# Fitting a nanobody to a helical protein surface

How can a binder cover oily side chains while satisfying the polar groups around them? That is the problem on this orphan protein from Alteromonadales, whose helices present leucines, isoleucines and a phenylalanine among amides and acids.

Target sequence: MCVLSIIQSEVVDDTNIELLQDKLNHYLCYILDGQLEKEEPHKYALPKRIELIIGHTQTDTLTNFLEQLVPILSSENISFVLKTE

Starting nanobody: QVQLVESGGGLVQAGGSLRLSCAASGRTSVLNLMGWYRQAPGKQRELVAAILGGGSTNYGDFVKGRFTISRGNAKNTVYLQMNSLSVEDTAVYYCAASFLQLSPKDRVHEKQFHYWGQGTQVTVSS

Predicted complex (target, then binder):
């Protein structure tokens, strides 16, 4: 399993959701644009998963964002897991 | 693997119209954000138009209703219809794209685009 993790210690709301989106975009570029295949071909051959780790309550902003995100990731065979600490 | 190829640039008379096309190849089903930037000689690159996966659009202030961005249904193609062109519109026009733009946004920033085409020259003569 090739796992890419994002740790978000602050509450995700309308003021910072774009920072999370930017991190996800960088991971998607890495996974899908040939860089992962070039740098770590053994990991590229494995199933891919993005994990978001939060230390706070899931907000409506985050919930709505994830509802849109998960189908997009699934279309590229990338699984998603939300973890709480 | 994502490649963007612009077409439709050229020479046009002031007051005329031109339609630019951008075709994306590679992992095109997930390109949620696509748009157009332009750069005139000696100027910074500036947003012309952007379109999100949900159809929302964002235009640079200088567009003033003259240009329209649209997305083709089947091939992650975007179009820029440019009307009422003036010499100030002379520039290289770049197609740009990124995977995610899911949060509502009033403005799109250049740093959100991870893929860029080589550009197509638009020259407006008086």
């Amino acid at each position: 399993m090739c796992v890419l993790s994002i740790i978000q210690s602050e509450v995700v709301d309308d003021t910072n959701i774009e920072l999370l989106q930017d991190k996800l975009n960088h991971y998607l570029c890495y996974i899908l644009d040939g860089q992962l295949e070039k740098e770590e071909p053994h990991k590229y051959a494995l199933p891919k998963r993005i994990e978001l780790i939060i230390g706070h309550t899931q907000t409506d902003t985050l919930t709505n964002f994830l509802e849109q995100l998960v189908p997009i990731l699934s279309s590229e065979n990338i699984s998603f897991v939300l973890k709480t600490e | 693997q994502v490649q963007l190829v612009e077409s439709g640039g050229g020479l046009v008379q002031a007051g005329g119209s031109l339609r630019l096309s951008c075709a994306a190849s590679g992992r095109t089903s997930v390109l949620n954000l696509m748009g157009w930037y332009r750069q005139a000689p000696g100027k910074q690159r500036e947003l012309v138009a952007a379109i999100l996966g949900g159809g929302s659009t964002n235009y640079g202030d200088f567009v003033k209703g003259r240009f329209t961005i649209s997305r083709g249904n089947a091939k992650n193609t975007v179009y820029l219809q440019m009307n009422s062109l003036s010499v100030e519109d002379t520039a290289v026009y770049y197609c740009a794209a990124s995977f995610l733009q899911l949060s509502p946004k009033d403005r799109v920033h250049e740093k959100q685009f991870h893929y860029w085409g080589q550009g197509t020259q638009v020259t407006v003569s008086s």

Every structure and binding outcome here comes from computation, with nothing measured. Residues are numbered sequentially along each chain, without an antibody numbering scheme.

At the start, the binder's CDR3 loop lays F99, L100 and L102 against the helices, while CDR1 reaches target E76. Each candidate carries mutations in the binder and is compared with the current lead, initially the starting nanobody.

## L102→T

Does L102→T help or harm predicted binding? It harms it. Binder L102 nestles against target F65, Q68, L69 and I72 and makes a backbone hydrogen bond to Q21. With threonine, the binder cannot be placed reliably, probably because a short, polar side chain covers this oily patch poorly. Leucine stays.

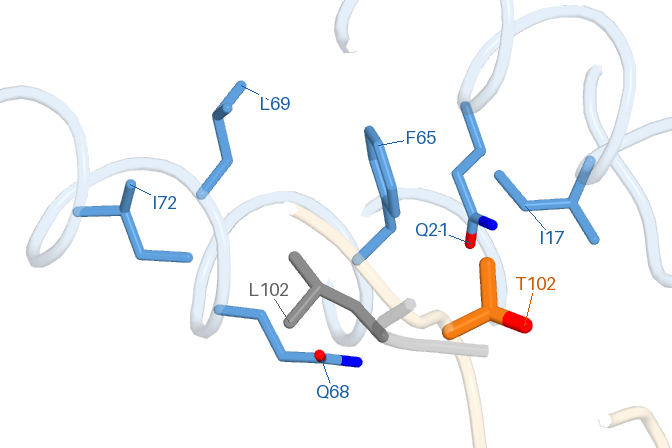
L102→T beside target F65, Q68, L69 and I72, with the old side chain gray, the new one orange and target residues blue. Each close-up shows one of several predicted models, with close polar atoms joined by dashes; the text counts only contacts that most of the models share.

## F99→Y

Does F99→Y make the binder stickier in the prediction? Yes, stickier. Both rings lie against target L28, C29 and L32, but tyrosine adds a hydrogen bond to D33. Its hydroxyl appears to gain a polar partner without sacrificing nonpolar contact. This candidate becomes the current lead.

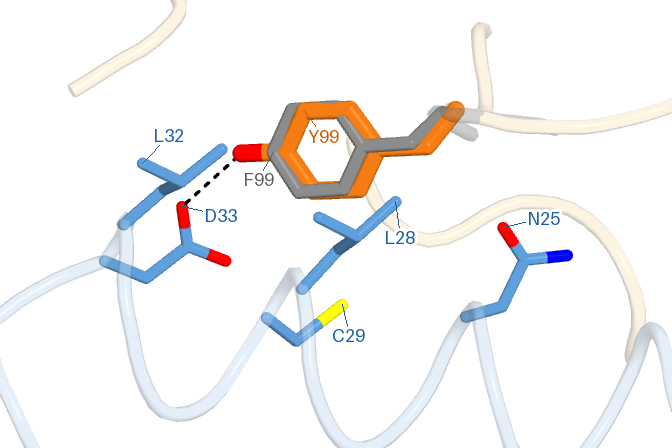
F99→Y beside target L28, C29, L32 and D33.

## N32→S

Is N32→S predicted to be better, worse or a tie? A tie. Binder N32, in CDR1, only grazes target I72, and serine has no consistent contact, so little seems to be at stake. Asparagine stays.

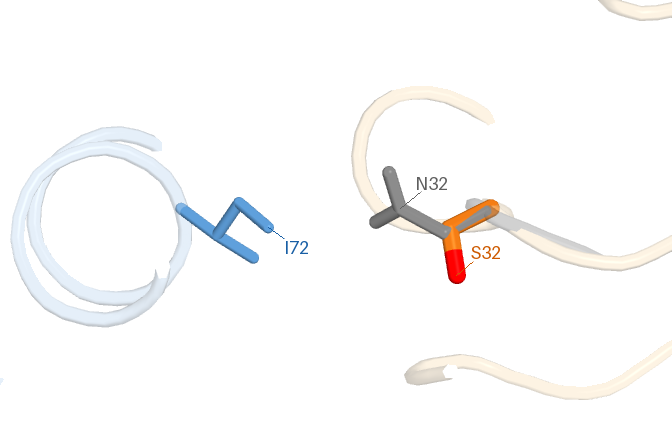
N32→S near target I72.

## S103→V + H114→R

Is S103→V + H114→R predicted to strengthen or weaken binding? To strengthen it. Binder S103 touches target I17 and makes a backbone hydrogen bond to Q21. Valine keeps both and adds packing against Q21 and F65. Also in CDR3, arginine at 114 retains histidine's contact with target C29 but loses N25.

Extra nonpolar burial by valine is plausible, though neither mutation is tested alone. Both enter the current lead.

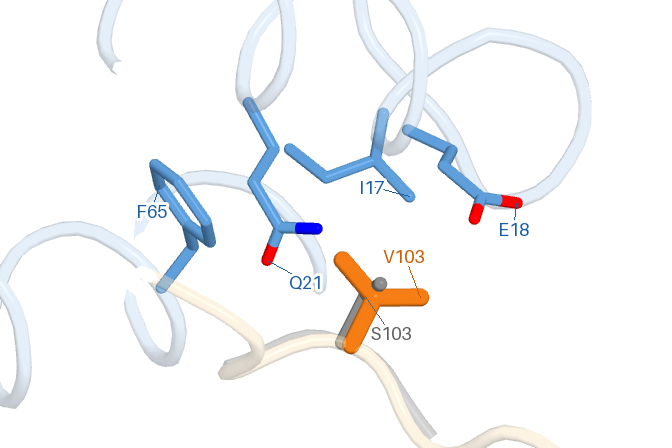
S103→V beside target I17, E18, Q21 and F65.

## L100→G

Which direction does predicted binding move with L100→G? Sharply downward. Binder L100 sits among target Q21, N25, L28, L69 and I72, with a backbone hydrogen bond to N25. Glycine yields no dependable bound arrangement, probably because removing the side chain leaves a gap and loosens the loop. Leucine stays.

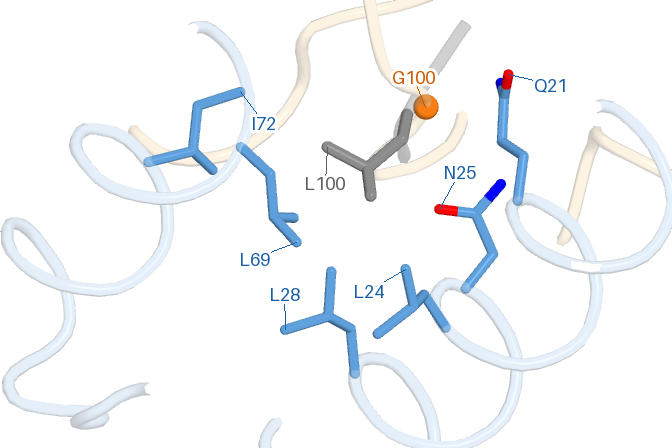
L100→G among target Q21, L24, N25, L28, L69 and I72.

## S29→N

Would S29→N be worth keeping for binding? Not especially; the prediction barely changes. Binder S29, in CDR1, hydrogen bonds to target S75 and E76. Asparagine rests against S75 and makes a backbone hydrogen bond to E76, apparently an even exchange. Serine stays.

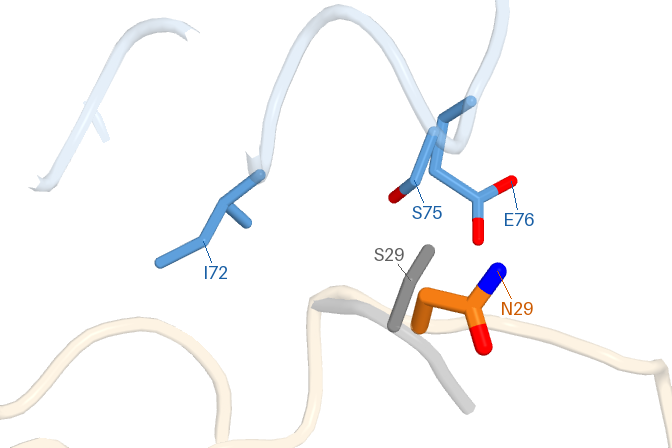
S29→N near target I72, S75 and E76.

## Y99→F + L102→S

Does Y99→F + L102→S help or harm predicted binding? It harms it greatly. Phenylalanine keeps the ring contacts but loses the hydrogen bond to target D33. Serine gives up leucine's hold on target F65, Q68, L69 and I72 and only brushes Q21. Binder V103 also loses some packing, while binder S98, R114 and Y115 gain contacts.

Earlier candidates suggest that both mutations cost something, but their shares are unknown. Neither is kept.

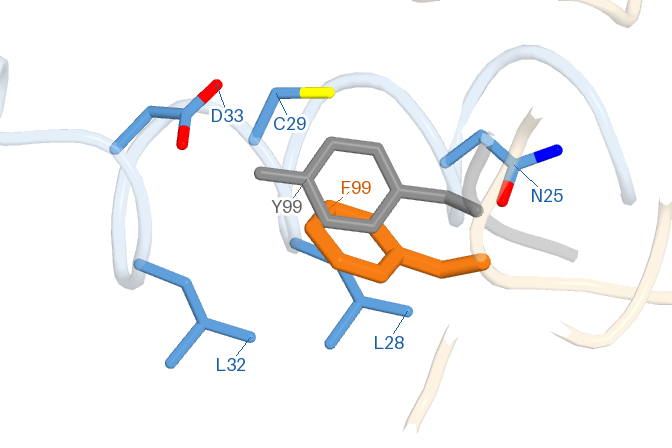
Y99→F beside target L28, C29, L32 and D33.

## Y99→I

Is the binder expected to be stickier with Y99→I? No, far less sticky. Isoleucine retains target L28 and C29 but misses L32 and the hydrogen bond to D33, and binder L100 loses touch with target I72. A short, branched side chain seems unable to span the surface that the ring covers. Tyrosine stays.

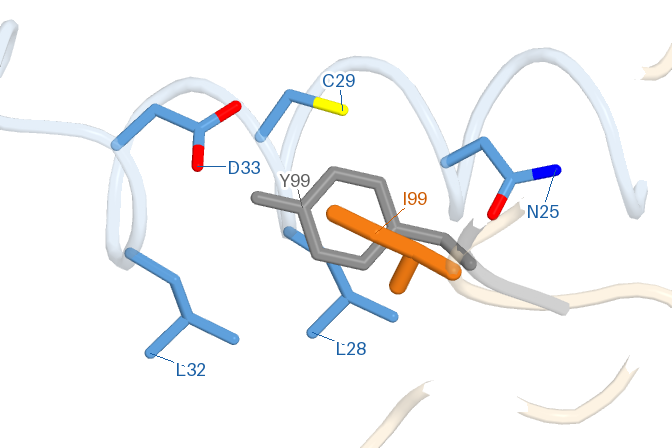
Y99→I beside target L28, C29, L32 and D33.

## L100→Q

Does the prediction rate L100→Q better, worse or a tie? Far worse. Leucine's fit against target L28, L69 and I72 gives way to a complex with no trustworthy placement. Glutamine has length, but burying its amide among oily groups is probably costly. Together with the glycine result, this suggests a need for nonpolar bulk. Leucine stays.

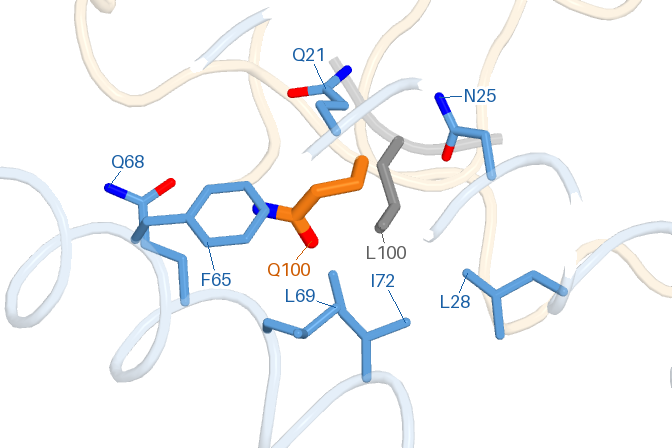
L100→Q among target Q21, N25, L28, L69 and I72.

## S98→N

Is S98→N predicted to strengthen or weaken binding? To strengthen it. Binder S98, in CDR3, has no consistent target contact, and asparagine only skims target N25. Elsewhere, binder K105 gains contact with target E18, while binder R27 loses packing against target L32, and binder V30 against target I72 and E76.

These shifts do not clearly explain the gain. The candidate becomes the current lead.

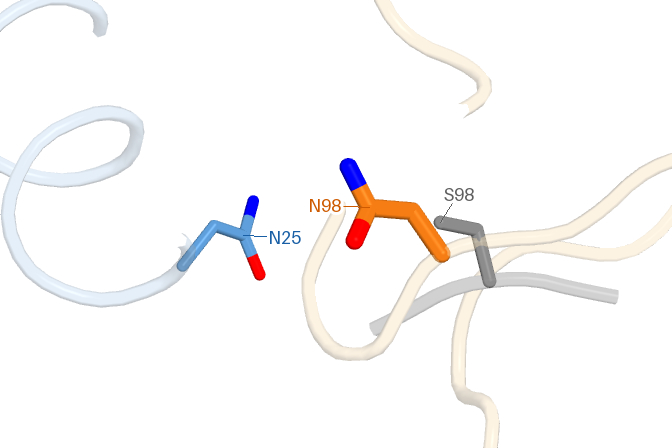
S98→N near target N25.

## H109→T

Which way does computed binding move with H109→T? Nowhere; it stays about flat. Neither side chain at this CDR3 position steadily touches the target. Binder N98 and V103 pick up packing against target N25 and Q21, respectively, without evident benefit. Histidine stays.

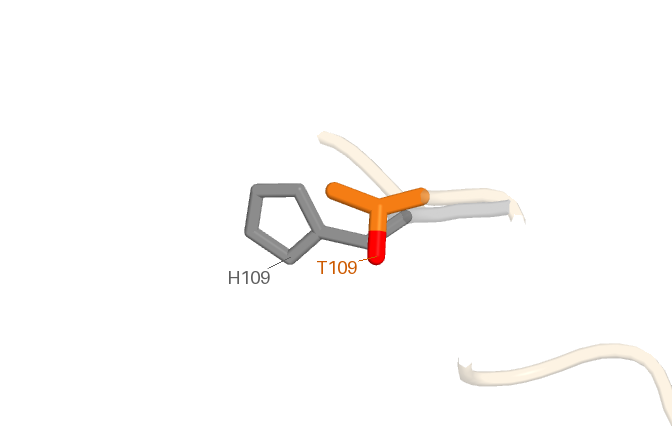
H109→T, with no target residue close enough to draw.

## V30→I

Would V30→I be worth adopting? Not especially; modelled binding hardly changes. Binder V30, in CDR1, makes a backbone hydrogen bond to target E76, whereas isoleucine merely brushes that residue. The added bulk seems to find nothing to fill. Valine stays.

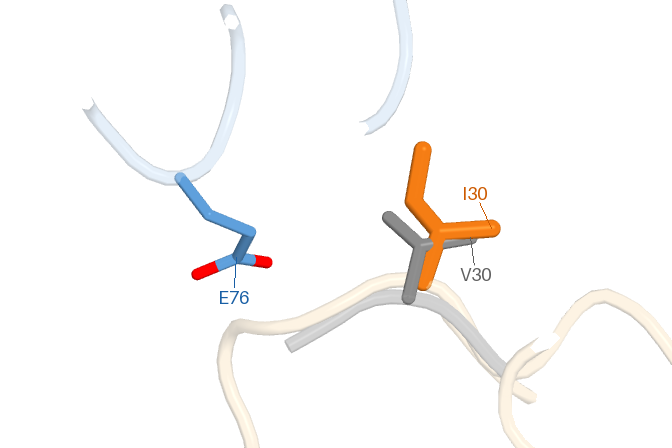
V30→I near target E76.

## N32→S

Does N32→S help or harm predicted binding in the current lead, which now includes N98, V103 and R114? Neither, really. Asparagine and serine both just graze target I72, again suggesting a peripheral position. Asparagine stays.

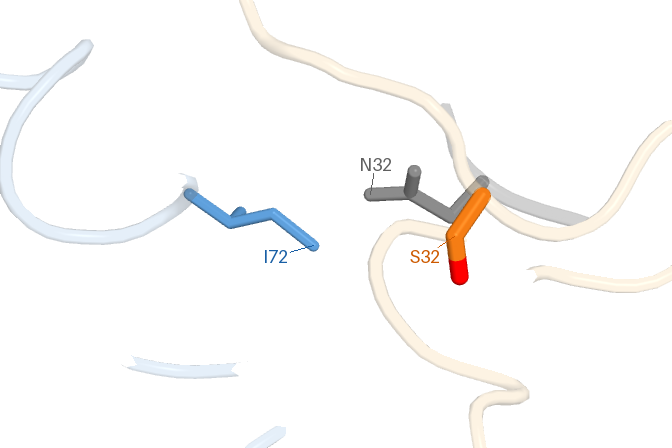
N32→S beside target I72.

## Y99→M

Does Y99→M make the modelled binder stickier? No, less sticky. Methionine still reaches target L28, C29 and L32 but loses tyrosine's hydrogen bond to D33. Binder V2, R27 and V30 gain contacts, while binder K105 loses packing against target E18. The flexible chain seems to replace only the nonpolar part of tyrosine's role. Tyrosine stays.

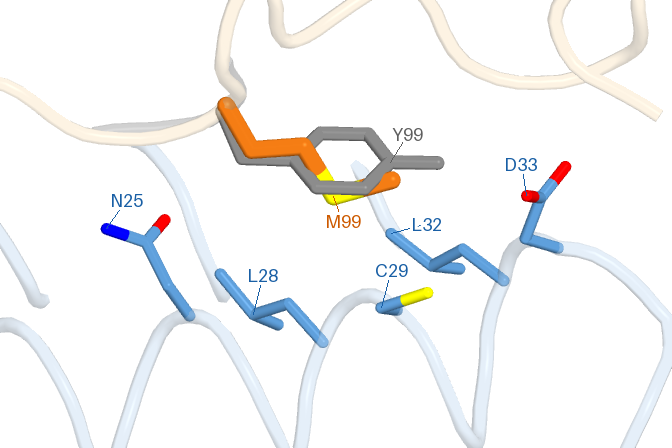
Y99→M beside target L28, C29, L32 and D33.

## Y99→L

Is Y99→L computed to be better, worse or a tie? Far worse. Leucine keeps target L28 but gives up C29, L32 and the bond to D33. Binder Q101 and Y115 also lose hydrogen bonds, and new contacts from binder V2, R27 and T28 do not appear to compensate. As with isoleucine, oiliness without reach seems insufficient. Tyrosine stays.

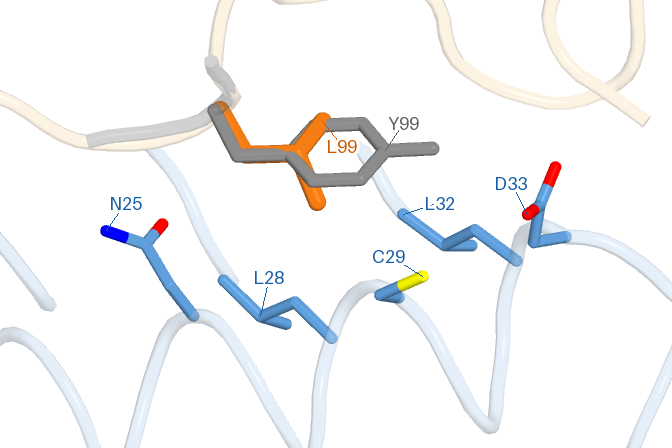
Y99→L beside target L28, C29, L32 and D33.

## N32→G + V103→E

Is N32→G + V103→E predicted to strengthen or weaken binding? To weaken it greatly. Glycine loses a faint contact with target I72. Glutamate abandons valine's packing against target I17, E18 and F65 and the backbone bond to Q21, only grazing Q68. Binder L102 loses target I72, and binder K105 loses its packing and salt bridge with target E18.

An acid near target E18 and oily side chains is a plausible cause, although glycine may contribute too. Neither mutation is kept.

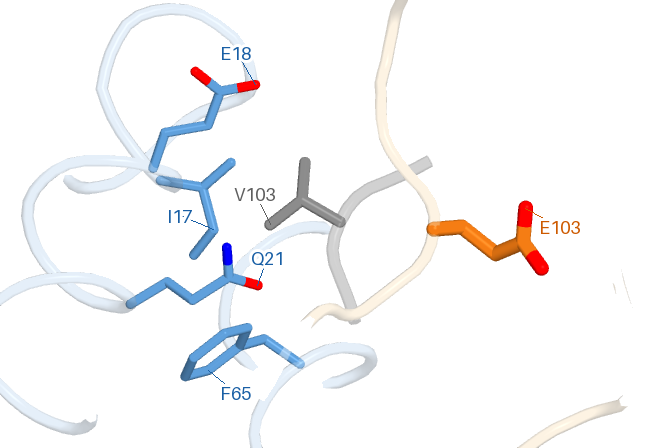
V103→E beside target I17, E18, Q21 and F65.

## L100→I + V103→G

Which direction does predicted binding take with L100→I + V103→G? Downward. Isoleucine preserves much of leucine's fit, including the backbone bond to target N25, but no longer packs against N25 or L69. Glycine loses valine's contacts with target I17, E18, Q21 and F65 and just brushes Q68. Binder Y99 also loses its bond to target D33, though binder V2 and N98 gain contacts.

Poorer packing at either position could be responsible. The current lead is unchanged.

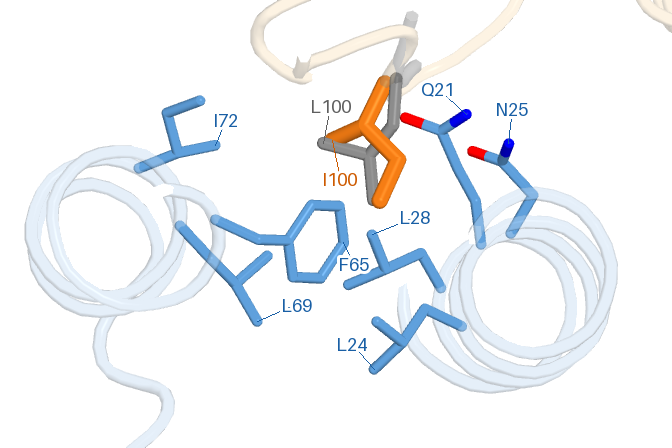
L100→I among target Q21, L24, N25, L28, L69 and I72.

## Y99→D

Would Y99→D be worth keeping? No, predicted binding declines steeply. Tyrosine covers target L28, C29 and L32 and bonds to D33, whereas aspartate leaves the binder without a reliable placement. It removes the ring and would put negative charge near target D33, both probably unfavorable. Tyrosine stays.

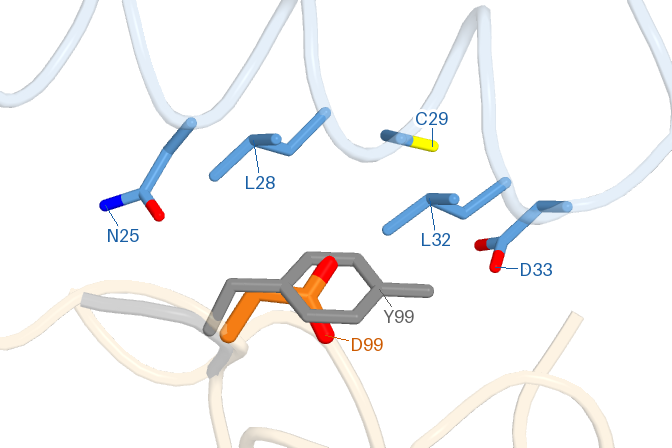
Y99→D laid onto the earlier design's pose, beside target L28, C29, L32 and D33.

## What this target wants from a binder

The best design overall carries S98→N + F99→Y + S103→V + H114→R. It is predicted to bind far better than the start, and its interface is modelled with confidence.

Final sequence: QVQLVESGGGLVQAGGSLRLSCAASGRTSVLNLMGWYRQAPGKQRELVAAILGGGSTNYGDFVKGRFTISRGNAKNTVYLQMNSLSVEDTAVYYCAANYLQLVPKDRVHEKQFRYWGQGTQVTVSS

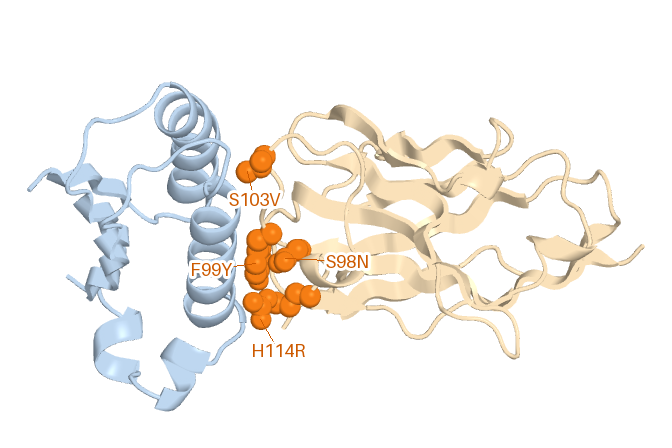
The whole final complex, with the target pale blue, the binder pale orange and side chains that differ from the start as orange spheres.

The predictions favor an interface carried by CDR3. At binder position 99 they prefer tyrosine, whose ring spans target L28, C29 and L32 while its hydroxyl reaches D33. They favor leucine at binder positions 100 and 102, covering the oily surface formed by target L24, L28, F65, L69 and I72, with backbone hydrogen bonds to N25 and Q21.

A small nonpolar side chain such as valine appears to suit binder position 103, although it, like R114, is only assessed in paired mutations. Asparagine is favored at binder position 98 for unclear reasons. The single mutations tried at binder positions 29, 30, 32 and 109 make little predicted difference.

The predictions argue against branched aliphatic or acidic side chains at binder position 99, against small or polar replacements at 100 and 102 and, less certainly, against glutamate or glycine at 103.